The target is a PaaI family thioesterase from Acidocella sp., possibly a single domain of it: MNEADFAALRGAILALPYVRMLGFDITREDGDLRGQLPFAERLIGNPLVPALHGGVVAALLHFTAAAQVMREARMARLPRVFTCTIEYLASPDLRDSYASASIVTRTRRFANVRVSAWQPHSGKTIAAATMQFLTGQMD

The starting design is an 83-residue minibinder: MKFELRFRTKELELVIRVRGKGEAAFELVKKQLNKKMKEKNVSKEEYFDFMISALAILYMLFEDDEDDDDEVEVEVELERLDD

Backbone model:
């Protein structure tokens, strides 16, 4: 993926106000895409439990997976998700989080993606998901 | 549009299936989820906000249908995994 194509992909994702409010970003690491979610206080879920909101962990997974589909299928817009299974594996600490995704299967019409999120400070994998995206027109 | 969202923790599995979209679908998901969480005595603050936030994110990101006044159907299944 060349620099212009990456910039366009990143720009499409960051155009979403919610993405900017989260502080989510996408970077290239070793020729692959990586989602970033820097910690911020607004990301705390239950104030009685020092953990990130589960919804922002889901967003990290979703946008990272969507970005990988956009790259692999050469899409200019974020693809629609129609199936999403998320497993919450460990409590997400109040730290930076990252995610990476891989395409399991792709057809003209959809892509099946595996994505996981982790926090480097503890080495924890906090969540993993399988998602199916539309990459073409439905019937 | 059909949509299936499945969340799994060590203690719970939550499945939300939606046909339709928009505010009506979101409000019906909230209503059905509240009902199921009361039935299963699940903490509202940890799982309800979590699930509703995730669903709202997904719908907001992929809402581009021009005609969305079709019927709305929602199914919510909630199961404790260590019973």

The site combines a target strand, running from R80 to Y88, with a helical surface that includes Y18, G54, G55, A58, A59, H62 and F63. The binder's first strand pairs with the target strand through backbone hydrogen bonds, while its second helix touches target Y88. Every structure and binding outcome here is computed, so treat each as a plausible guess that has not been measured.

Each mutant is built on the best binder so far, called the reference, and compared with it.

## I57L and D64Q

Is binding better after I57L and D64Q? No, it is predicted to be unchanged. Neither original residue has a steady partner. In the binder's second helix, L57 now meets target H62, and Q64, in a loop, grazes target L78, P79 and R80, for no net gain.

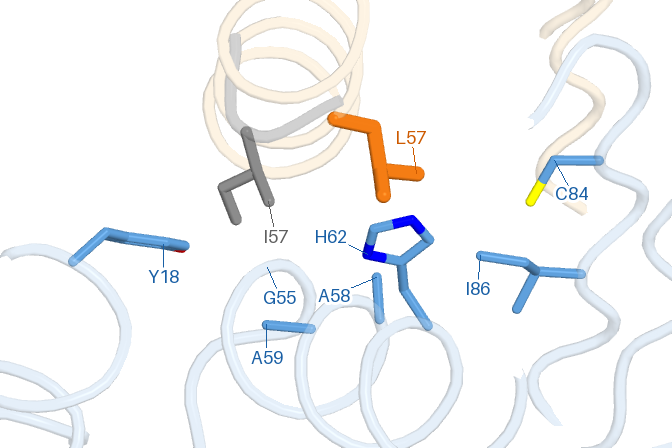
I57L near target A58, H62 and C84, with the old side chain gray, the new one orange and target residues blue. Throughout, dashed lines are the polar contacts of just the one model drawn; only those that persist from model to model count as bonds in the text.

## E46S and F62H

Do E46S and F62H hurt binding? No, modelled binding is essentially the same. Both sit in the binder's second helix. Position 46 has no lasting target contact either way, and the new histidine reaches target L78 without apparent benefit.

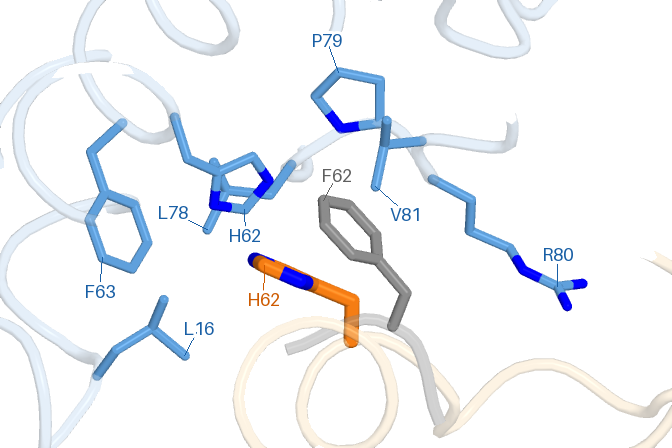
F62H with target L78, P79 and R80.

## I57S and L61R

Would I57S and L61R be worth keeping? Not especially, as predicted binding barely changes. Neither polar replacement in the helix holds a target contact, and binder L61's faint touch on target H62 disappears. The pose shifts and binder D64 forms a salt bridge with target R77, which may compensate.

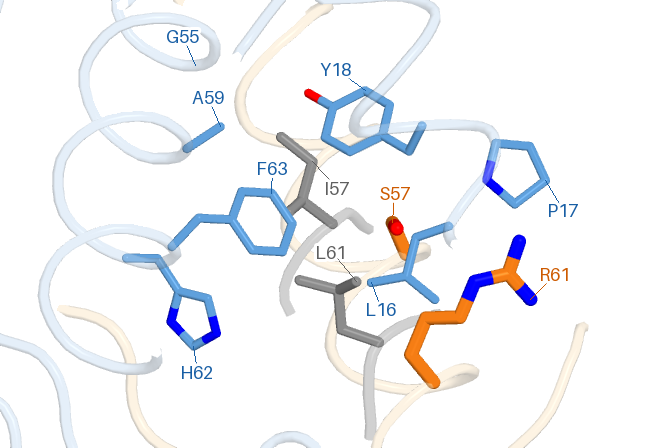
L61R and I57S with target Y18, H62 and F63.

## F62Q

Does the F62Q mutant outperform the reference? No, the two are computed to be on par. Neither the aromatic ring nor the polar amide steadily engages the target from this helix position, which probably explains the tolerance.

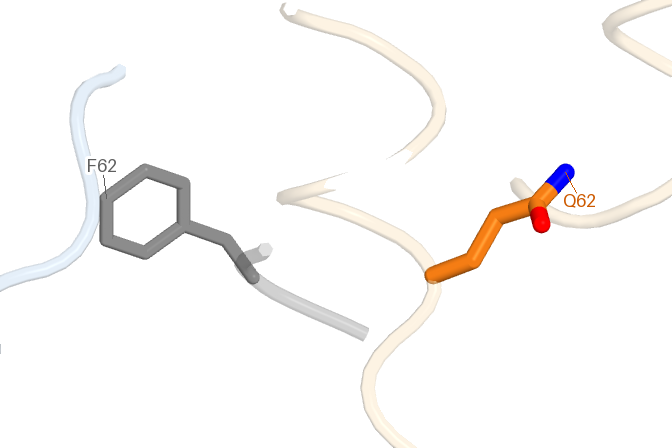
F62Q with the old binder laid onto the new pose, and no target residue near enough to draw.

## F50W

Is binding better after F50W? No, the prediction stays about level. The binder's helix phenylalanine rests against target Y88. The larger tryptophan keeps that contact and adds target H53 and G54, so touching more surface is not necessarily an improvement.

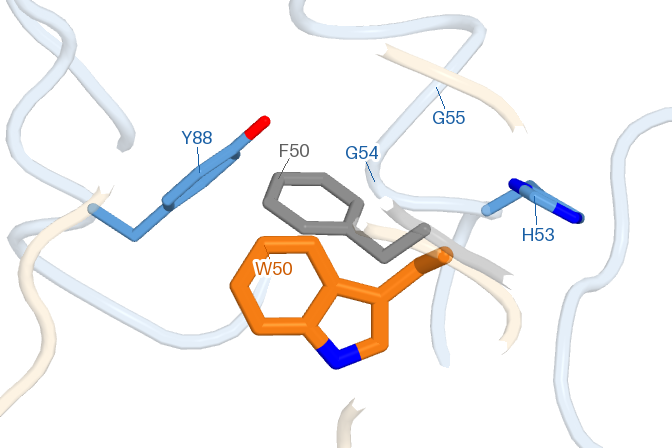
F50W beside target H53, G54 and Y88.

## F3N, F7Y and D64W

Do F3N, F7Y and D64W hurt binding? Yes, predicted binding weakens. In the reference strand, F3 lies against target V81 and F82, and F7 against target I86 and Y88, while the binder's loop residue D64 has no steady partner. The mutant cannot be placed reliably. Adding polarity to the strand's hydrophobic contacts may be responsible, but no mutation is isolated.

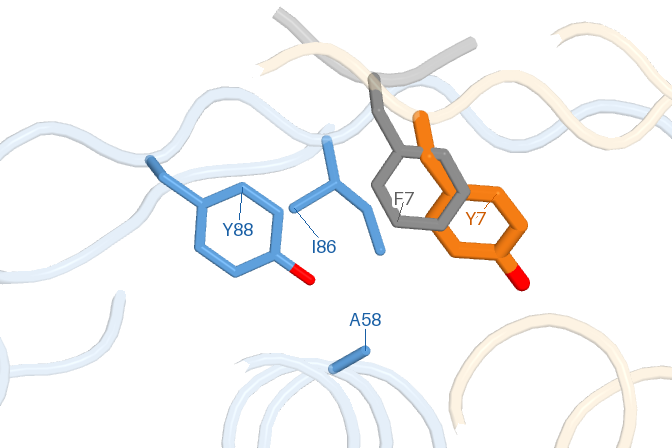
F7Y with target A58, I86 and Y88.

## D49L

Would D49L be worth keeping? Yes, modelled binding improves. The aspartate in the binder's helix only brushes target H53, whereas leucine settles against target G54 and Y88. A nonpolar side chain probably suits this glycine and aromatic ring better than a charge that prefers water. D49L is carried forward.

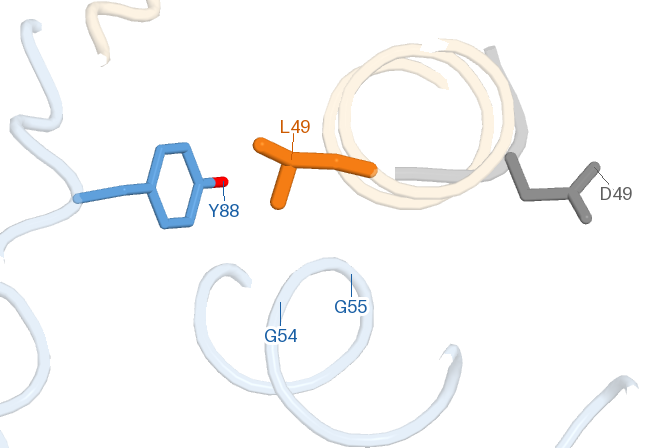
D49L near target G54, G55 and Y88, with the old binder laid onto the new pose.

## S53P

Does the S53P mutant outperform the reference? No, it is predicted to do far worse. Binder S53 hydrogen-bonds to target Y88, and with proline there is no dependable bound arrangement. Proline removes the hydroxyl and tends to distort helices, and either effect could matter.

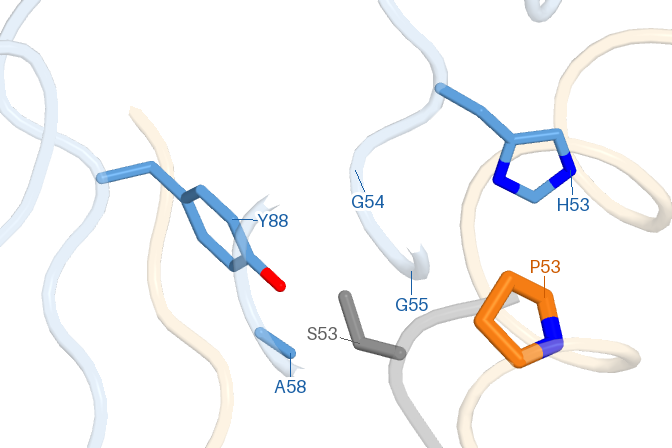
S53P among target G54, G55, A58 and Y88.

## K21Y and S53N

Is binding better after K21Y and S53N? No, computed binding is much worse. The binder's loop residue K21 has no steady contact in the reference, but S53 has its bond to target Y88. The mutant's placement is uncertain. Asparagine may not fit where serine does, though K21Y could share the blame.

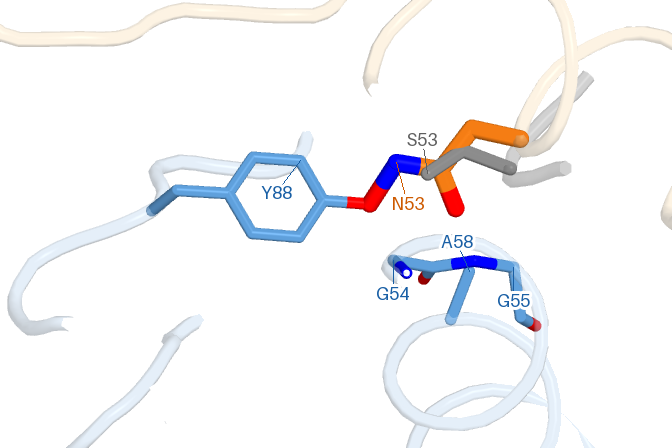
S53N with target G54, G55, A58 and Y88.

## F7V

Does F7V hurt binding? Yes, binding is expected to suffer. From the binder's strand, phenylalanine spans target I86 and Y88, while valine touches only the tyrosine. Valine is hydrophobic and comfortable in strands, so the likely problem is its shorter reach.

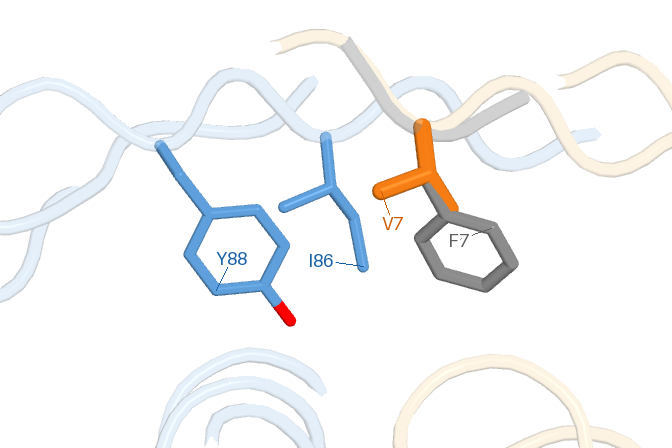
F7V opposite target I86 and Y88.

## L49E

Would L49E be worth keeping? No, predicted binding falls sharply. Leucine's contacts with target G54 and Y88 dwindle to a glancing touch on the glycine. Like the original aspartate, glutamate seems to put a negative charge where the helix is better served by hydrocarbon.

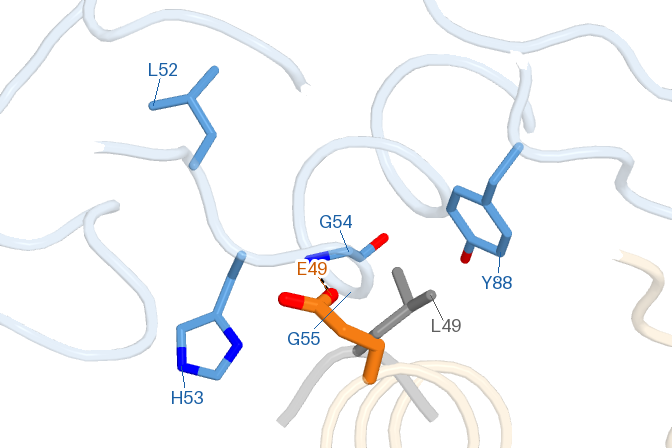
L49E near target H53, G54 and Y88.

## L49T

Does the L49T mutant outperform the reference? No, it underperforms in the prediction. Threonine keeps leucine's contact with target Y88 but loses target G54. The penalty is milder than with glutamate, suggesting that size and hydrophobicity matter here along with charge.

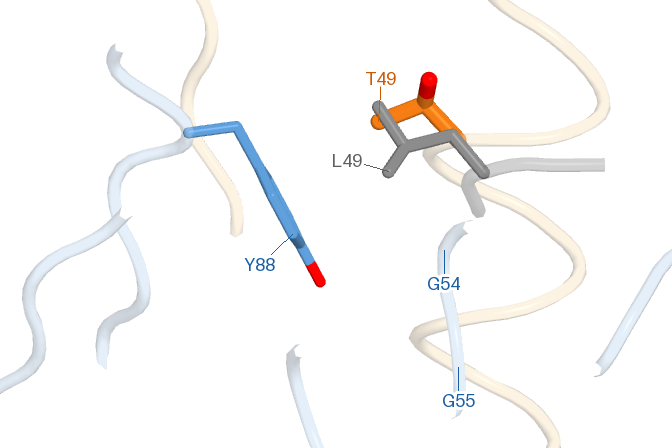
L49T beside target G54, G55 and Y88.

## S53T

Is binding better after S53T? No, it is modelled as far worse. Serine's hydrogen bond to target Y88 gives way to a complex with no trustworthy pose. Threonine still has a hydroxyl, so its extra methyl group may crowd a tight spot, or its branching may strain the binder's helix.

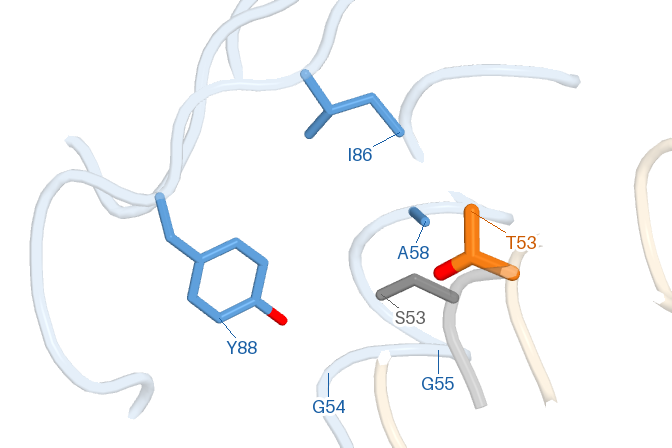
S53T among target G55, A58, I86 and Y88.

## E4K, R6L and F7W

Do E4K, R6L and F7W hurt binding? Yes, the predicted loss is large. In the reference strand, E4 and R6 make backbone hydrogen bonds with target F82, C84 and I86. Binder R6 also touches target T85, and F7 covers target I86 and Y88. The mutant finds no convincing position. Backbone pairing may depend on how the side chains fit, but the three effects cannot be separated.

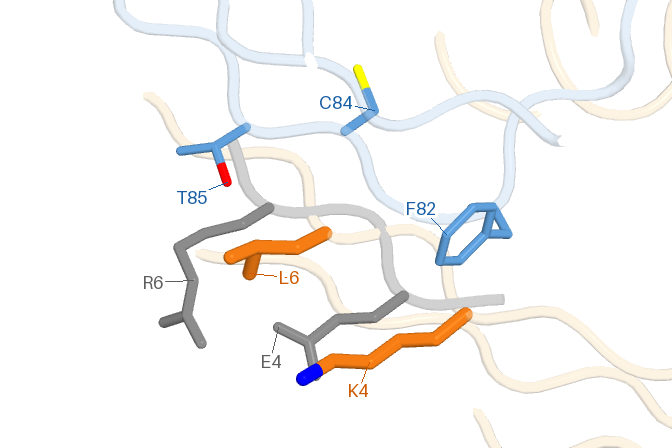
R6L and E4K across from target F82, C84 and T85.

## F3L, T9K and L61M

Would F3L, T9K and L61M be worth keeping? Yes, computed binding improves. The binder's strand keeps its partners, with position 3 on target V81 and F82 and position 9 on target Y88. In the helix, position 61 trades target V81 for R80. These contacts do not clearly explain the gain. All three mutations join the reference.

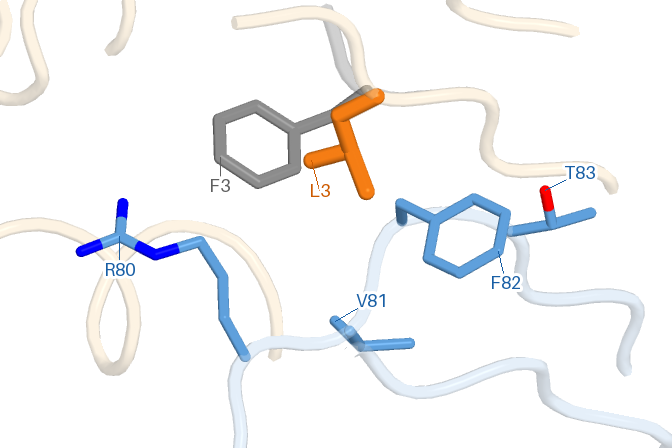
F3L beside target V81 and F82.

## L3F and R8N

Does the mutant with L3F and R8N outperform the reference? No, it is predicted to fall far short. On the binder's strand, the restored phenylalanine touches target F82 but loses V81. Binder N8 keeps arginine's backbone bonds to target I86 and Y88, and adds a hydrogen bond to its contact with target E87.

Among other shifts, the binder's helix loses contacts with target G55 and H62, and binder K21 approaches the similarly positive target R80. This rearrangement may outweigh the new bond.

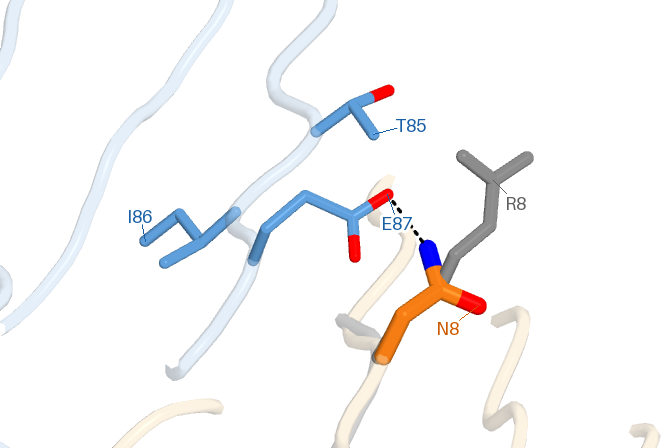
R8N with target T85, I86 and E87.

## I52S and M60I

Is binding better after I52S and M60I? Yes, according to the prediction. Binder I52 leans on target G55, whereas serine hydrogen-bonds to that glycine's backbone and touches target H53. Binder I60 keeps methionine's contacts with target H62 and F63 and adds Y18 and A59.

Binder S53 also nestles against target Y88, suggesting a more closely seated helix. Either mutation could drive the gain, and both are carried forward.

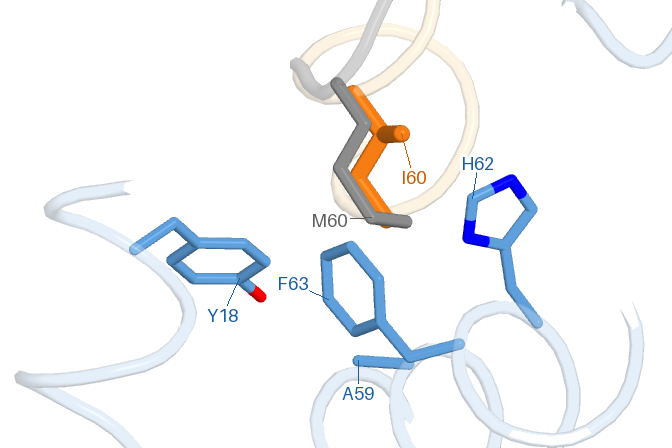
M60I among target Y18, A59, H62 and F63.

## L3R

Does L3R hurt binding? No, it is predicted to help. Both side chains rest on target F82 from the binder's strand, arginine presumably using its hydrocarbon stem. The new contacts lie elsewhere: binder M1, I57 and M61 pick up target L134, C84 and F82, respectively. The benefit may therefore come from a small resettling of the interface. L3R enters the reference.

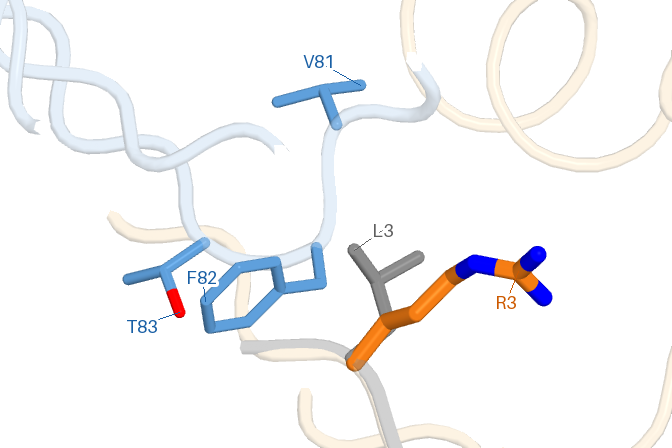
L3R near target V81, F82 and T83.

## E4K, I57M and E79R

Would E4K, I57M and E79R be worth keeping? Not especially, since modelled binding hardly moves. Binder K4 preserves the backbone bonds to target F82 and C84 despite the reversed charge. In the helix, M57 keeps target A58 and C84 while exchanging I86 for H62. Position 79, on the binder's third strand, has no steady target contact either way.

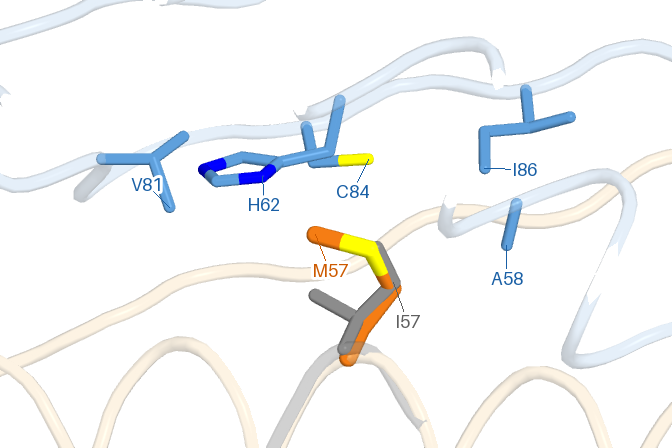
I57M with target A58, H62, C84 and I86.

## What this target wants

The best design carries F3R, T9K, D49L, I52S, M60I and L61M, and is predicted to bind far better than the start, with a confidently modelled interface: MKRELRFRKKELELVIRVRGKGEAAFELVKKQLNKKMKEKNVSKEEYFLFMSSALAILYIMFEDDEDDDDEVEVEVELERLDD

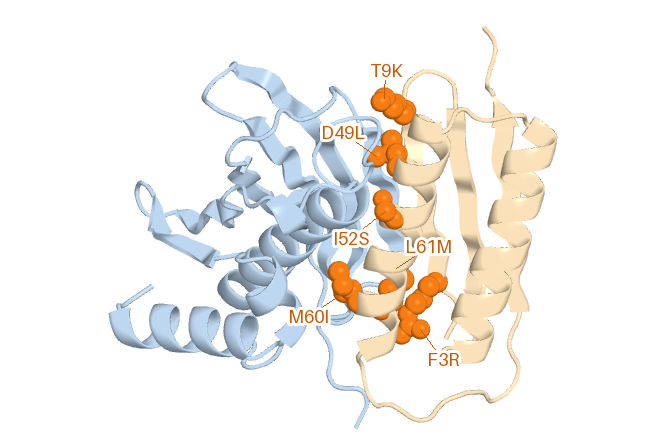
The final complex, with the target pale blue, the binder pale orange and side chains that differ from the start as orange spheres.

The predictions favor a paired strand with a closely fitting helix beside it. Binder positions 4, 6 and 8 supply backbone hydrogen bonds to target F82, C84, I86 and Y88. Position 7 does better with phenylalanine, which reaches target I86, than with the shorter valine. Position 3, beside target F82, prefers arginine to leucine.

On the binder's helix, the predictions favor hydrophobic leucine at 49 against target Y88 and a small serine at 53 hydrogen-bonding to the same tyrosine. They also favor, as a pair, serine at 52 against the backbone of target G54 and G55, and isoleucine at 60 among target Y18, A59, H62 and F63. Binder positions 50, 57 and 62 appear more forgiving.

The changes to avoid, on these predictions, are an acidic or small polar residue at binder position 49, a shortened side chain at 7, and replacement of serine at 53, even by threonine.